# Editing a nanobody against an AAA domain-containing protein

The surface this nanobody covers is a largely hydrophobic patch of helices and loops on an AAA domain-containing protein from Actinomycetota. All structures and binding effects described here are computed predictions, and none has been measured.

Target sequence: MSASETTVLAISLQKGGVGKTTTAINLGAALAELGFRTLIIDLDPQGNASSGLGVRPPEDAPTIADVLRREETLDSIIEPTAEKNLFVAPAPTGQMLAEVEAQLVAEMFPQPRLKDAIDACRDDWDYVLLDCPPTLGRLTVNAFMAADAILAPVQCQYFALEGLRDLSDVVKQVRSALNPNLEIAHYLLTMSEGSKKLSSEVEAELRSAYGDKVFRSSIPYNVKLAEAPSMERSVLKHASTSKGAKAYRDVAKELSHGRTPKAR

Starting nanobody: QVQLQESGGGLVQAGGSLRLSCAASGSSSKLNAMGWYRQAPGKQRELVAAILLDFLPTYANSVKGRFTISRDNAANTVYLQMNSLKPEDTAVYYCNVIRFLPGFRVDSYWGQGTQVTVSS

The predicted pose of the binder on its target:
Amino acid sequence: MSASETTVLAISLQKGGVGKTTTAINLGAALAELGFRTLIIDLDPQGNASSGLGVRPPEDAPTIADVLRREETLDSIIEPTAEKNLFVAPAPTGQMLAEVEAQLVAEMFPQPRLKDAIDACRDDWDYVLLDCPPTLGRLTVNAFMAADAILAPVQCQYFALEGLRDLSDVVKQVRSALNPNLEIAHYLLTMSEGSKKLSSEVEAELRSAYGDKVFRSSIPYNVKLAEAPSMERSVLKHASTSKGAKAYRDVAKELSHGRTPKAR
Amino acid sequence: QVQLQESGGGLVQAGGSLRLSCAASGSSSKLNAMGWYRQAPGKQRELVAAILLDFLPTYANSVKGRFTISRDNAANTVYLQMNSLKPEDTAVYYCNVIRFLPGFRVDSYWGQGTQVTVSS
């Protein structure tokens, strides 16, 4: 019963997506602030979701790499953050995710490693956010096999729209062959410094193309969003009254509309 | 039942090139992964290159930059272009094709193998 209420969202954008990890952290924090028990799974070799929330496992501690090798359970590696209801399954340091990618390449059939790991503890969570790698490799395919839906952060630049078409093509193939329920269900407009004039045309085109899948709230340019990871906290903690914090709270309310946290 | 016809092997001097092909017939649905394994004498069979779905080619580290995999979906054929061949590439090369089934199950089909011999 409660397992069907857990939402697994892959946060993914092809090419140059700097807003991916910012969205994973801050949307995750905003959902947690609303009372939802929220897990961020850090699948990026740079580990920025982990470090941006102050989670730095020792070199010999288990991480998501060990889970993908089926050597540890997801539950056994999850770390709390300083923010209530917000948790991280951390990325390893060094080259361990690149080594996992190489191991996955050796398999003709992609095993549902991440899906199996999530399913074993799915009931414990309201939201699971997958901070996907920046490239479309075997780790990303594993994440898409596990996800209920994709949330695509879209920078208001023309090339970001082209990357979105590439992502859509990949998602269609994964849906047809590996995960029949997968789709890009959410588009989140983000603004970067210096993009204001171009952004209104891109925004209009995105809303015309994808309609109600585009969040009504967009993420404005806000220097506090860039500062927060160096303070090892979300913008909701770093600068609670900032435009960036307000925007992610509004997105979280829109995403979770009509839902209440699971009883605990 | 899927049947595989492999071709393109043979003897070549180091630095040379060969192109392997593997044509699949008898499949009523799309083949979701196609690729090549090789087995040298006394060694285990290893993946050389594969295409997952229509978009994700992958290569063993030992062949990156020298080998190129491609597929022709209309002909259900996978190709392996092997350039800058080395004696270490000497092996029997096996075509492998996979059809995905519901429930994360697969149908897997193997070719009979084609010898590639690279002389120094």
């Amino acid at each position: 019963m409660s397992a069907s209420e857990t939402t697994v969202l892959a946060i993914s954008l092809q090419k140059g997506g700097v807003g991916k990890t910012t969205t994973a952290i801050n949307l995750g924090a905003a959902l947690a602030e609303l009372g939802f028990r929220t897990l961020i799974i850090d699948l990026d070799p740079q580990g920025n979701a982990s470090s941006g929330l102050g989670v730095r496992p020792p070199e010999d501690a288990p991480t998501i790499a060990d889970v993908l090798r089926r050597e540890e359970t997801l539950d056994s590696i999850i770390e709390p953050t300083a923010e209530k209801n917000l948790f991280v399954a951390p990325a390893p340091t060094g080259q361990m995710l690149a080594e996992v990618e190489a191991q996955l390449v050796a398999e003709m059939f992609p095993q549902p490693r991440l899906k199996d790991a999530i399913d074993a503890c799915r009931d414990d969570w309201d939201y699971v956010l997958l901070d996907c790698p920046p490239t479309l490799g075997r780790l990303t395919v594993n994440a898409f096999m596990a996800a209920d839906a994709i949330l695509a952060p879209v920078q208001c630049q023309y090339f970001a729209l082209e990357g979105l078409r590439d992502l859509s093509d990949v998602v269609k193939q994964v849906r047809s062959a590996l995960n029949p329920n997968l789709e890009i269900a959410h588009y989140l407009l983000t603004m970067s410094e210096g993009s204001k004039k171009l952004s209104s045309e891109v925004e209009a085109e995105l809303r015309s193309a994808y309609g109600d899948k585009v969040f009504r709230s967009s993420i404005p340019y806000n220097v506090k969003l860039a500062e927060a990871p160096s303070m090892e906290r979300s913008v909701l903690k770093h600068a609670s009254t900032s435009k960036g914090a307000k925007a992610y709270r509004d997105v979280a309310k829109e995403l979770s509309h009509g839902r209440t946290p699971k009883a605990r | 039942q899927v049947q595989l016809q492999e071709s393109g092997g043979g003897l070549v001097q180091a630095g040379g090139s060969l192109r392997l092909s593997c044509a699949a017939s008898g499949s009523s649905s799309k083949l979701n992964a196609m690729g090549w394994y090789r087995q040298a004498p006394g060694k285990q069979r290893e993946l050389v290159a594969a295409i997952l779905l229509d978009f994700l080619p992958t290569y063993a580290n030992s062949v990156k930059g020298r080998f190129t995999i491609s597929r022709d979906n209309a002909a259900n054929t996978v190709y392996l272009q092997m350039n800058s061949l080395k004696p270490e590439d000497t092996a029997v090369y096996y075509c492998n094709v996979i059809r995905f089934l519901p429930g994360f199950r697969v149908d897997s089909y193997w070719g009979q193998g084609t010898q590639v011999t690279v002389s120094s």

Numbering is sequential along each chain and follows no antibody scheme. On the target, a helix bearing Val105 and Ala106 leads into a loop containing Met108, Phe109, Pro110 and Pro112. Nearby lie Gly137, a helix carrying Arg138, Val141 and Met145, and a helical stretch from Val170 to Leu178.

The binder's CDR2 reaches from target Val105 across Arg138 to Gln173, while its CDR3 gathers around target Met108 and Phe109. Its framework also takes part, with Tyr37 against target Met108 and Leu47 against Val105 and Ala106. Each candidate is made from, and compared with, the parent sequence, meaning the best design so far.

1. Here is the prediction for phenylalanine 55 to leucine: binding is down. In CDR2, Phe55 rests against target Val170 and Gln173. Leucine keeps only Val170, and binder Leu56 also loses target Gly137. The smaller side chain probably cannot span as much of the helix as the ring does.

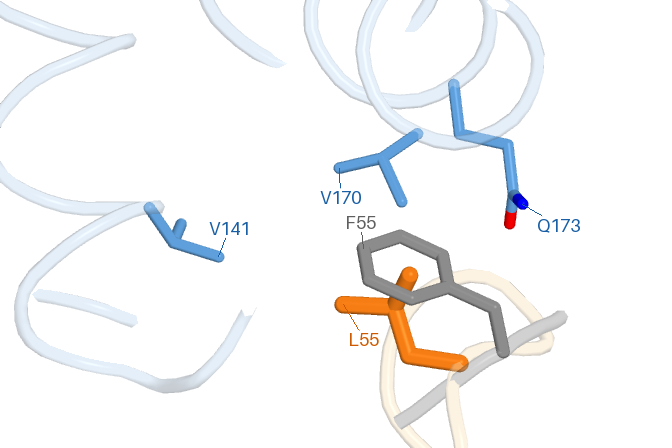
Phenylalanine 55 to leucine, with the old side chain in gray, the new one in orange, and target Val141, Val170 and Gln173 in blue. Dashes in these pictures mark polar contacts in a single prediction; only those that persist from model to model count as bonds in the text.

2. If aspartate 54 to tyrosine and valine 106 to leucine are introduced into the binder, binding is predicted to weaken greatly. In the parent sequence, Asp54 of CDR2 lies against target Gln173 and hydrogen-bonds to it through the binder backbone, while Val106 of CDR3 meets target Phe109. The candidate cannot be placed reliably on the target, so its contacts are unknown, and neither edit can be blamed alone.

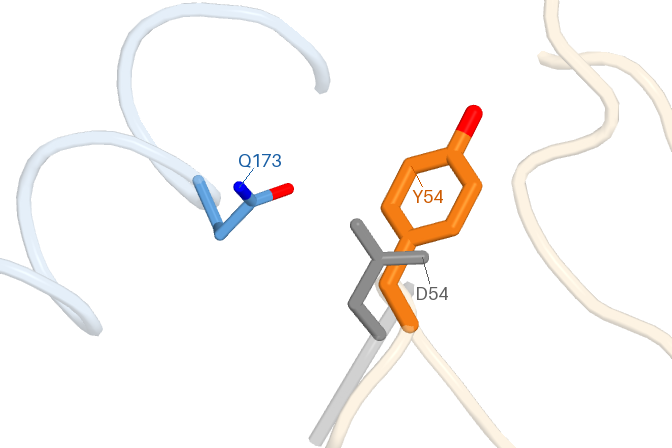
Aspartate 54 to tyrosine, beside target Gln173.

3. As far as predicted binding goes, phenylalanine 100 to tyrosine is detrimental. Either ring at this CDR3 position sits among target Phe109, Pro110, Ala177 and Leu178, and tyrosine adds a hydrogen bond to the Met108 backbone. Elsewhere, binder Lys30 replaces Asp54 as a hydrogen-bond partner of target Gln173, binder Leu52 gains Met108, and binder Phe104 loses Lys115. Burying a hydroxyl in this nonpolar site may cost more than the new bond repays.

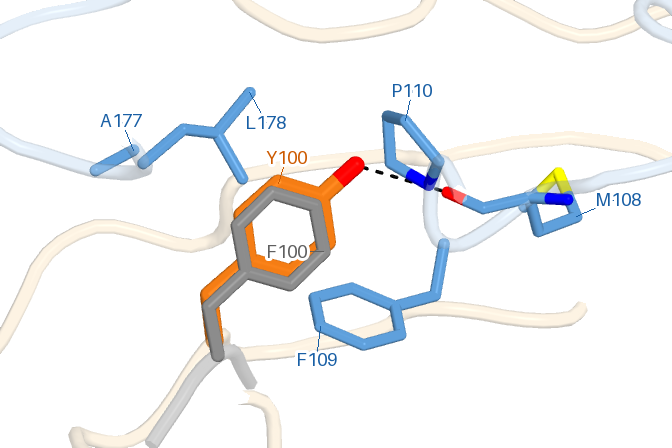
Phenylalanine 100 to tyrosine, with target Met108, Phe109, Pro110, Ala177 and Leu178.

4. The call for threonine 58 to phenylalanine is that predicted binding is down. Both side chains reach from CDR2 to target Val105, so the extra bulk finds no new partner. A large ring may be a poor fit in a position that a small polar residue can fill.

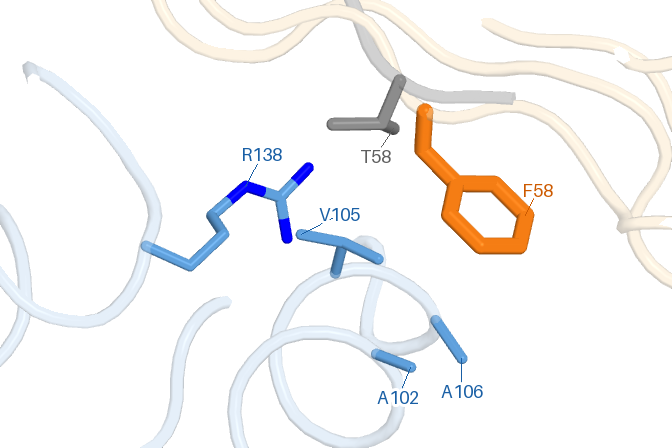
Threonine 58 to phenylalanine, with target Ala102, Val105, Ala106 and Arg138.

5. If serine 28 to threonine and threonine 58 to asparagine are introduced, binding is expected to improve. Position 28 in CDR1 makes no lasting contact before or after. Asn58 keeps target Val105 and also lies against Arg138, forming a hydrogen bond with it. An amide oxygen is a good acceptor for arginine, which makes this the likelier source of the gain, although the edits are not tested separately. This candidate becomes the parent sequence.

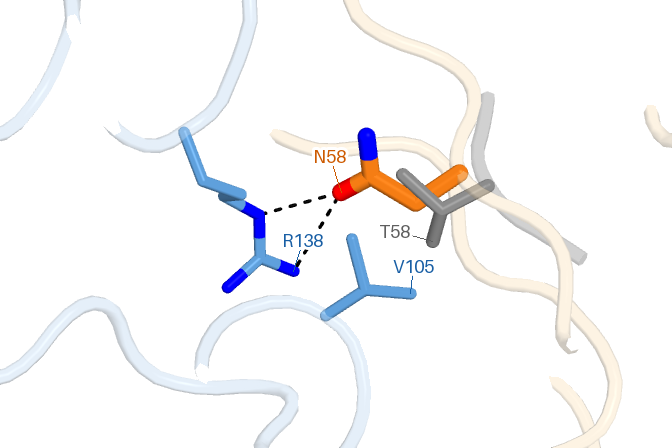
Threonine 58 to asparagine, with target Val105 and Arg138.

6. For binding the target, asparagine 32 to leucine with tyrosine 59 to methionine is predicted to be strongly detrimental. Asn32 of CDR1 only grazes target Ala177, as Tyr59 of CDR2 does Val105. No dependable binding arrangement emerges for the candidate, and such light original contacts do not explain so large a loss.

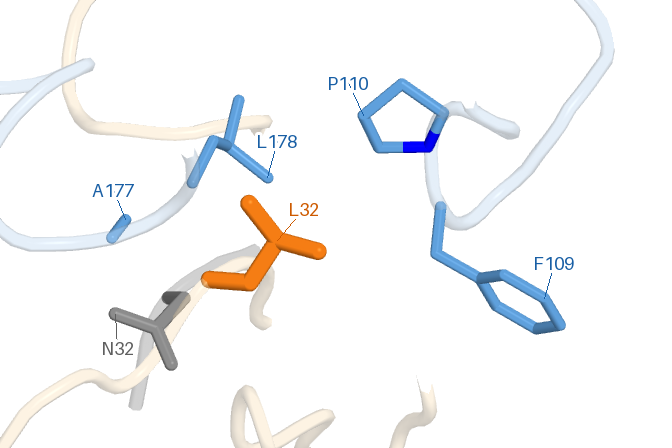
Asparagine 32 to leucine, with target Phe109, Pro110, Ala177 and Leu178.

7. Here is the prediction for alanine 33 to threonine with leucine 56 to alanine: binding is sharply down. Ala33 of CDR1 touches target Met108, and Leu56 of CDR2 covers Gly137; where the edited binder sits is uncertain. Threonine may crowd the methionine, or alanine may be too short to cover the backbone that a glycine leaves exposed.

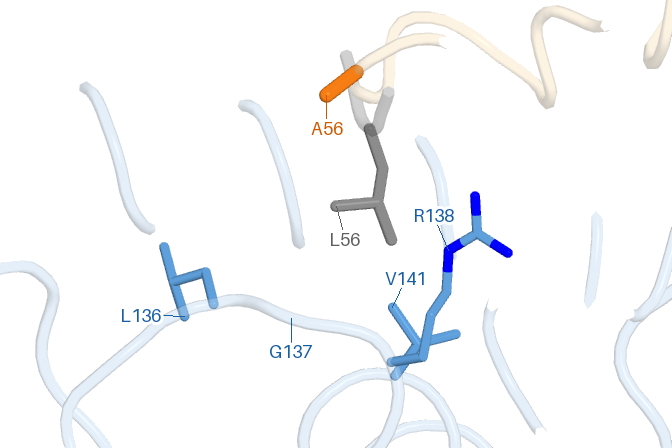
Leucine 56 to alanine, with target Leu136, Gly137, Arg138 and Val141.

8. If aspartate 54 to glutamate is introduced, modelled binding stays about the same. The hydrogen bond to target Gln173 survives, as is reasonable for a bond made by the binder's backbone. Glu54 also leans on Gln173, and binder Leu56 gains target Arg138, but these additions bring no clear benefit. The parent sequence keeps aspartate.

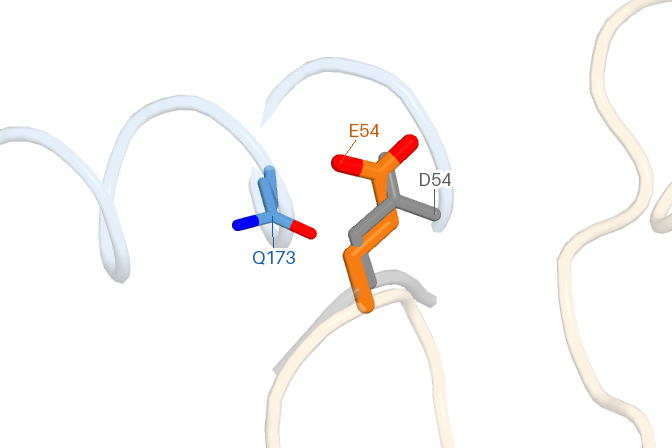
Aspartate 54 to glutamate, beside target Gln173.

9. As far as computed binding goes, leucine 53 to threonine with leucine 56 to valine is highly detrimental. In the parent sequence, Leu53 lies on target Gln173 and Val174, and Leu56 on Gly137. Both replacements are shorter and branch close to the backbone, which could loosen the fit of CDR2, but the predicted complex is too uncertain to show this.

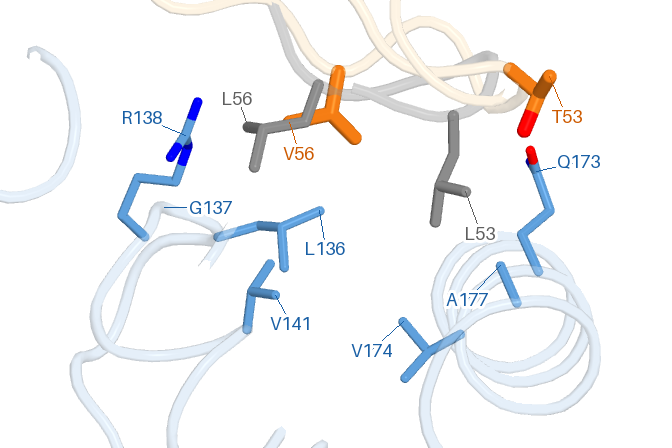
Leucine 56 to valine and leucine 53 to threonine, overlaid on the parent's pose, with target Leu136, Gly137, Arg138, Val141, Gln173, Val174 and Ala177.

10. The call for leucine 56 to proline, tyrosine 59 to threonine and phenylalanine 104 to methionine is that predicted binding is far down. Beforehand, Leu56 covers target Gly137, Tyr59 brushes Val105, and Phe104 of CDR3 nestles among Phe109, Pro112, Lys115 and Met145. No trustworthy contacts can be assigned afterward. Proline may distort CDR2, and flexible methionine may replace a flat ring poorly, but the effects cannot be separated.

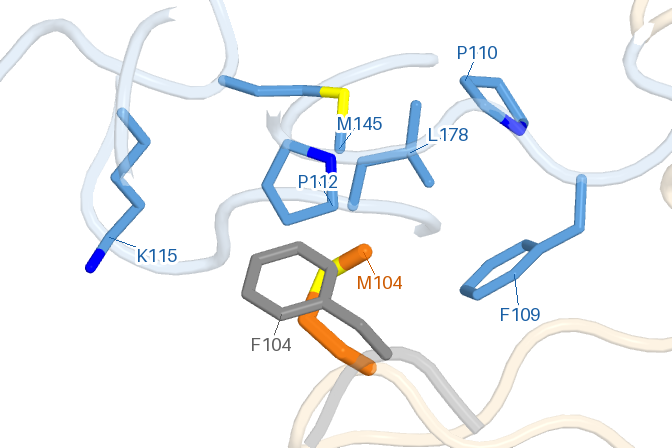
Phenylalanine 104 to methionine, with target Phe109, Pro110, Pro112, Lys115, Met145 and Leu178.

11. If tyrosine 59 to glutamate and phenylalanine 100 to tyrosine are introduced, binding is predicted to weaken greatly. Glu59 gives up the light touch on target Val105. Tyr100 again keeps the ring's contacts and bonds to the target Met108 backbone, while binder Ala33 loses Met108. Tyr100 alone is unfavorable in candidate 3, and the glutamate may add to that cost, though the parent sequences differ.

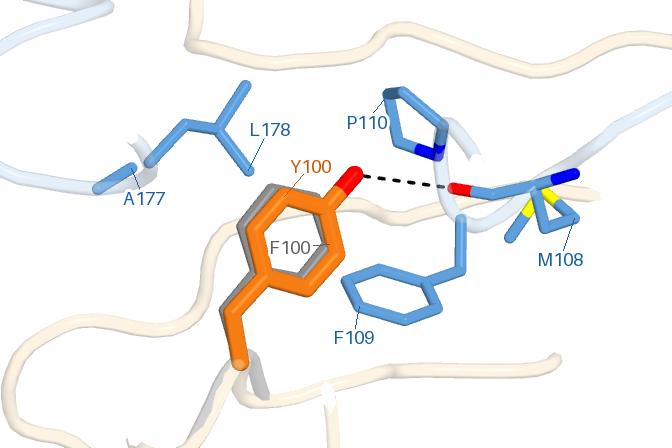
Phenylalanine 100 to tyrosine, among target Met108, Phe109, Pro110, Ala177 and Leu178.

12. As far as predicted binding goes, isoleucine 98 to glutamine is beneficial. Both residues reach from CDR3 to target Met108. In CDR2, the backbone hydrogen bond to target Gln173 passes from Asp54 to Leu53, and Phe55 loses its contact with Gln173. These shifts do not clearly explain the gain; glutamine may offer its methylene groups to the methionine while its amide stays solvated. This candidate becomes the parent sequence.

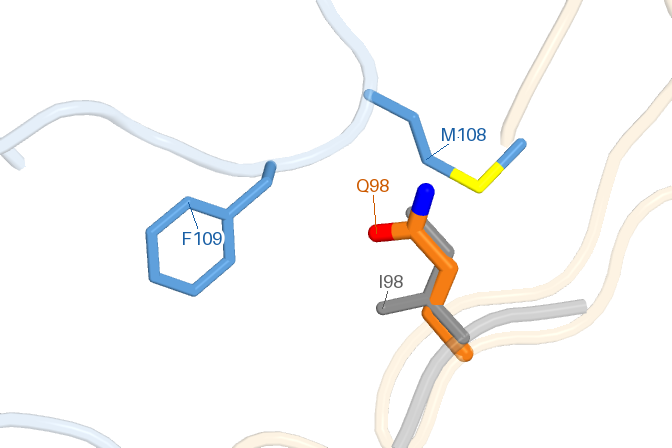
Isoleucine 98 to glutamine, with target Met108 and Phe109.

13. Here is the prediction for phenylalanine 100 to isoleucine: binding is steeply down. The ring spans target Phe109, Pro110 and Leu178, whereas isoleucine reaches only Phe109. Binder Leu52 also loses target Arg138, and Leu53 loses Val174 and its bond to Gln173. New contacts from binder Tyr37, Phe55 and Asn58 do not compensate. The ring seems necessary to bridge the target's loop and the neighboring helix.

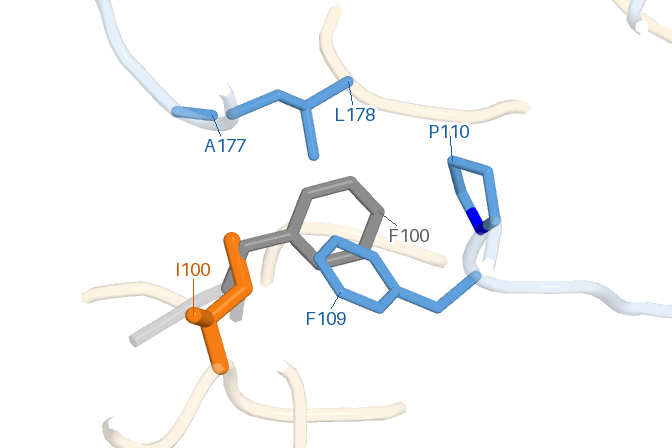
Phenylalanine 100 to isoleucine, with target Phe109, Pro110, Ala177 and Leu178.

14. If leucine 52 to arginine, tyrosine 59 to threonine and phenylalanine 100 to tryptophan are introduced, binding is expected to weaken severely. In the parent sequence, Leu52 of CDR2 contacts target Pro110, Arg138 and Val141, Tyr59 skims Val105, and Phe100 meets Phe109, Pro110 and Leu178. The candidate has no reliable placement. Charge repulsion from target Arg138 and crowding by tryptophan are both plausible causes.

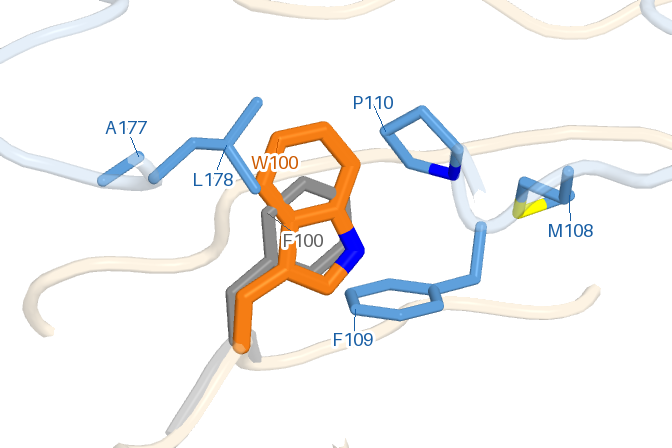
Phenylalanine 100 to tryptophan, overlaid on the parent's pose, with target Met108, Phe109, Pro110, Ala177 and Leu178.

15. For modelled binding, asparagine 96 to tryptophan with phenylalanine 104 to isoleucine is strongly detrimental. In CDR3, Asn96 adjoins target Met108, and Phe104 contacts Phe109, Pro112, Lys115 and Met145. The new interface cannot be predicted with confidence. One edit may overfill its site, the other may leave a gap, or both may happen.

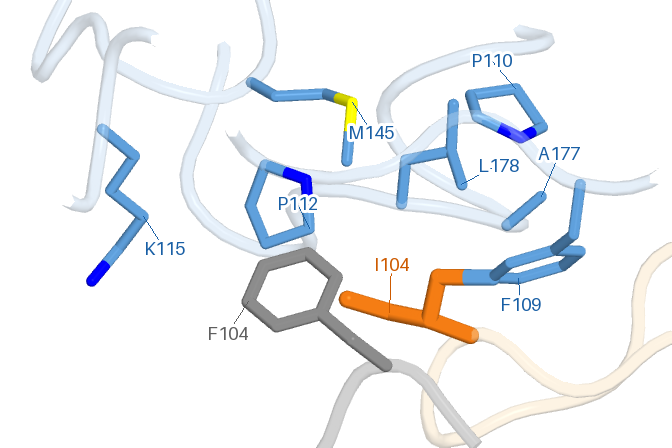
Phenylalanine 104 to isoleucine, with target Phe109, Pro110, Pro112, Lys115, Met145, Ala177 and Leu178.

16. The call for proline 57 to isoleucine, arginine 105 to asparagine and valine 106 to tyrosine is that predicted binding is up. Position 57 in CDR2 has no persistent contact in either form, and position 105 in CDR3 only brushes target Phe109. Tyr106 lies against Phe109 as valine does, perhaps offering it a broader, aromatic face. Binder Tyr37 and Leu52 gain target Met108 and Phe55 regains Gln173, while Leu52 leaves Arg138 and Leu53 leaves Gln173. No single edit can take the credit, and all three are carried forward.

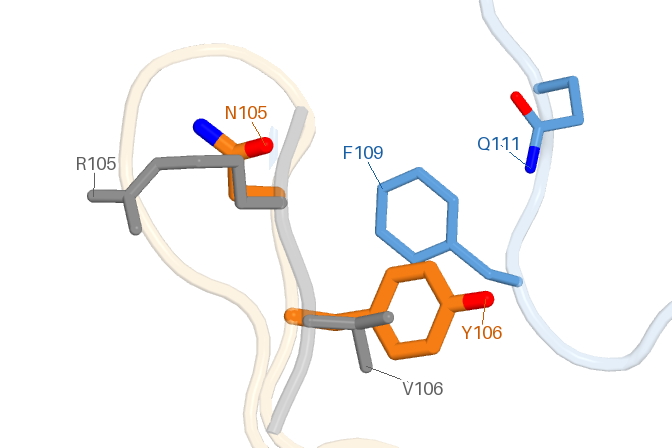
Valine 106 to tyrosine and arginine 105 to asparagine, with target Phe109 and Gln111.

Candidate 16 is the best design overall, with a confidently modelled interface and far better predicted binding than the starting nanobody. It differs from the start by Thr28, Ile57, Asn58, Gln98, Asn105 and Tyr106.

Final sequence: QVQLQESGGGLVQAGGSLRLSCAASGSTSKLNAMGWYRQAPGKQRELVAAILLDFLINYANSVKGRFTISRDNAANTVYLQMNSLKPEDTAVYYCNVQRFLPGFNYDSYWGQGTQVTVSS

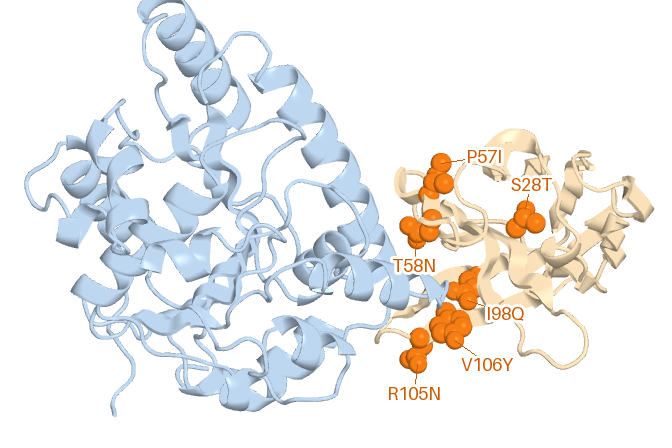
The whole final complex, with the target in pale blue, the binder in pale orange, and side chains that differ from the start as orange spheres.

The predictions favor a binder that encloses the target's Met108 and Phe109. Binder Ala33, Tyr37, Leu47, Ala50, Leu52, Asn96 and Gln98 surround the methionine, with glutamine preferred to isoleucine at 98. The aromatic rings of binder Phe100, Phe104 and Tyr106 surround the phenylalanine. The evidence is clearest at position 100, where both tyrosine and isoleucine fall short as single edits.

In CDR2, the predictions favor phenylalanine at 55 against target Val170 and Gln173, leucine at 56 over Gly137, and a small polar residue at 58, preferably asparagine, that can hydrogen-bond to Arg138. Position 54 accepts aspartate or glutamate. They argue against a bulky ring at 58 and against removing the ring at 55 or 100. Less certainly, because these edits appear only in combinations, they also argue against shortening Leu53 or Leu56, replacing Tyr59 or Phe104, enlarging Ala33 or Asn96, and placing a positive charge at 52.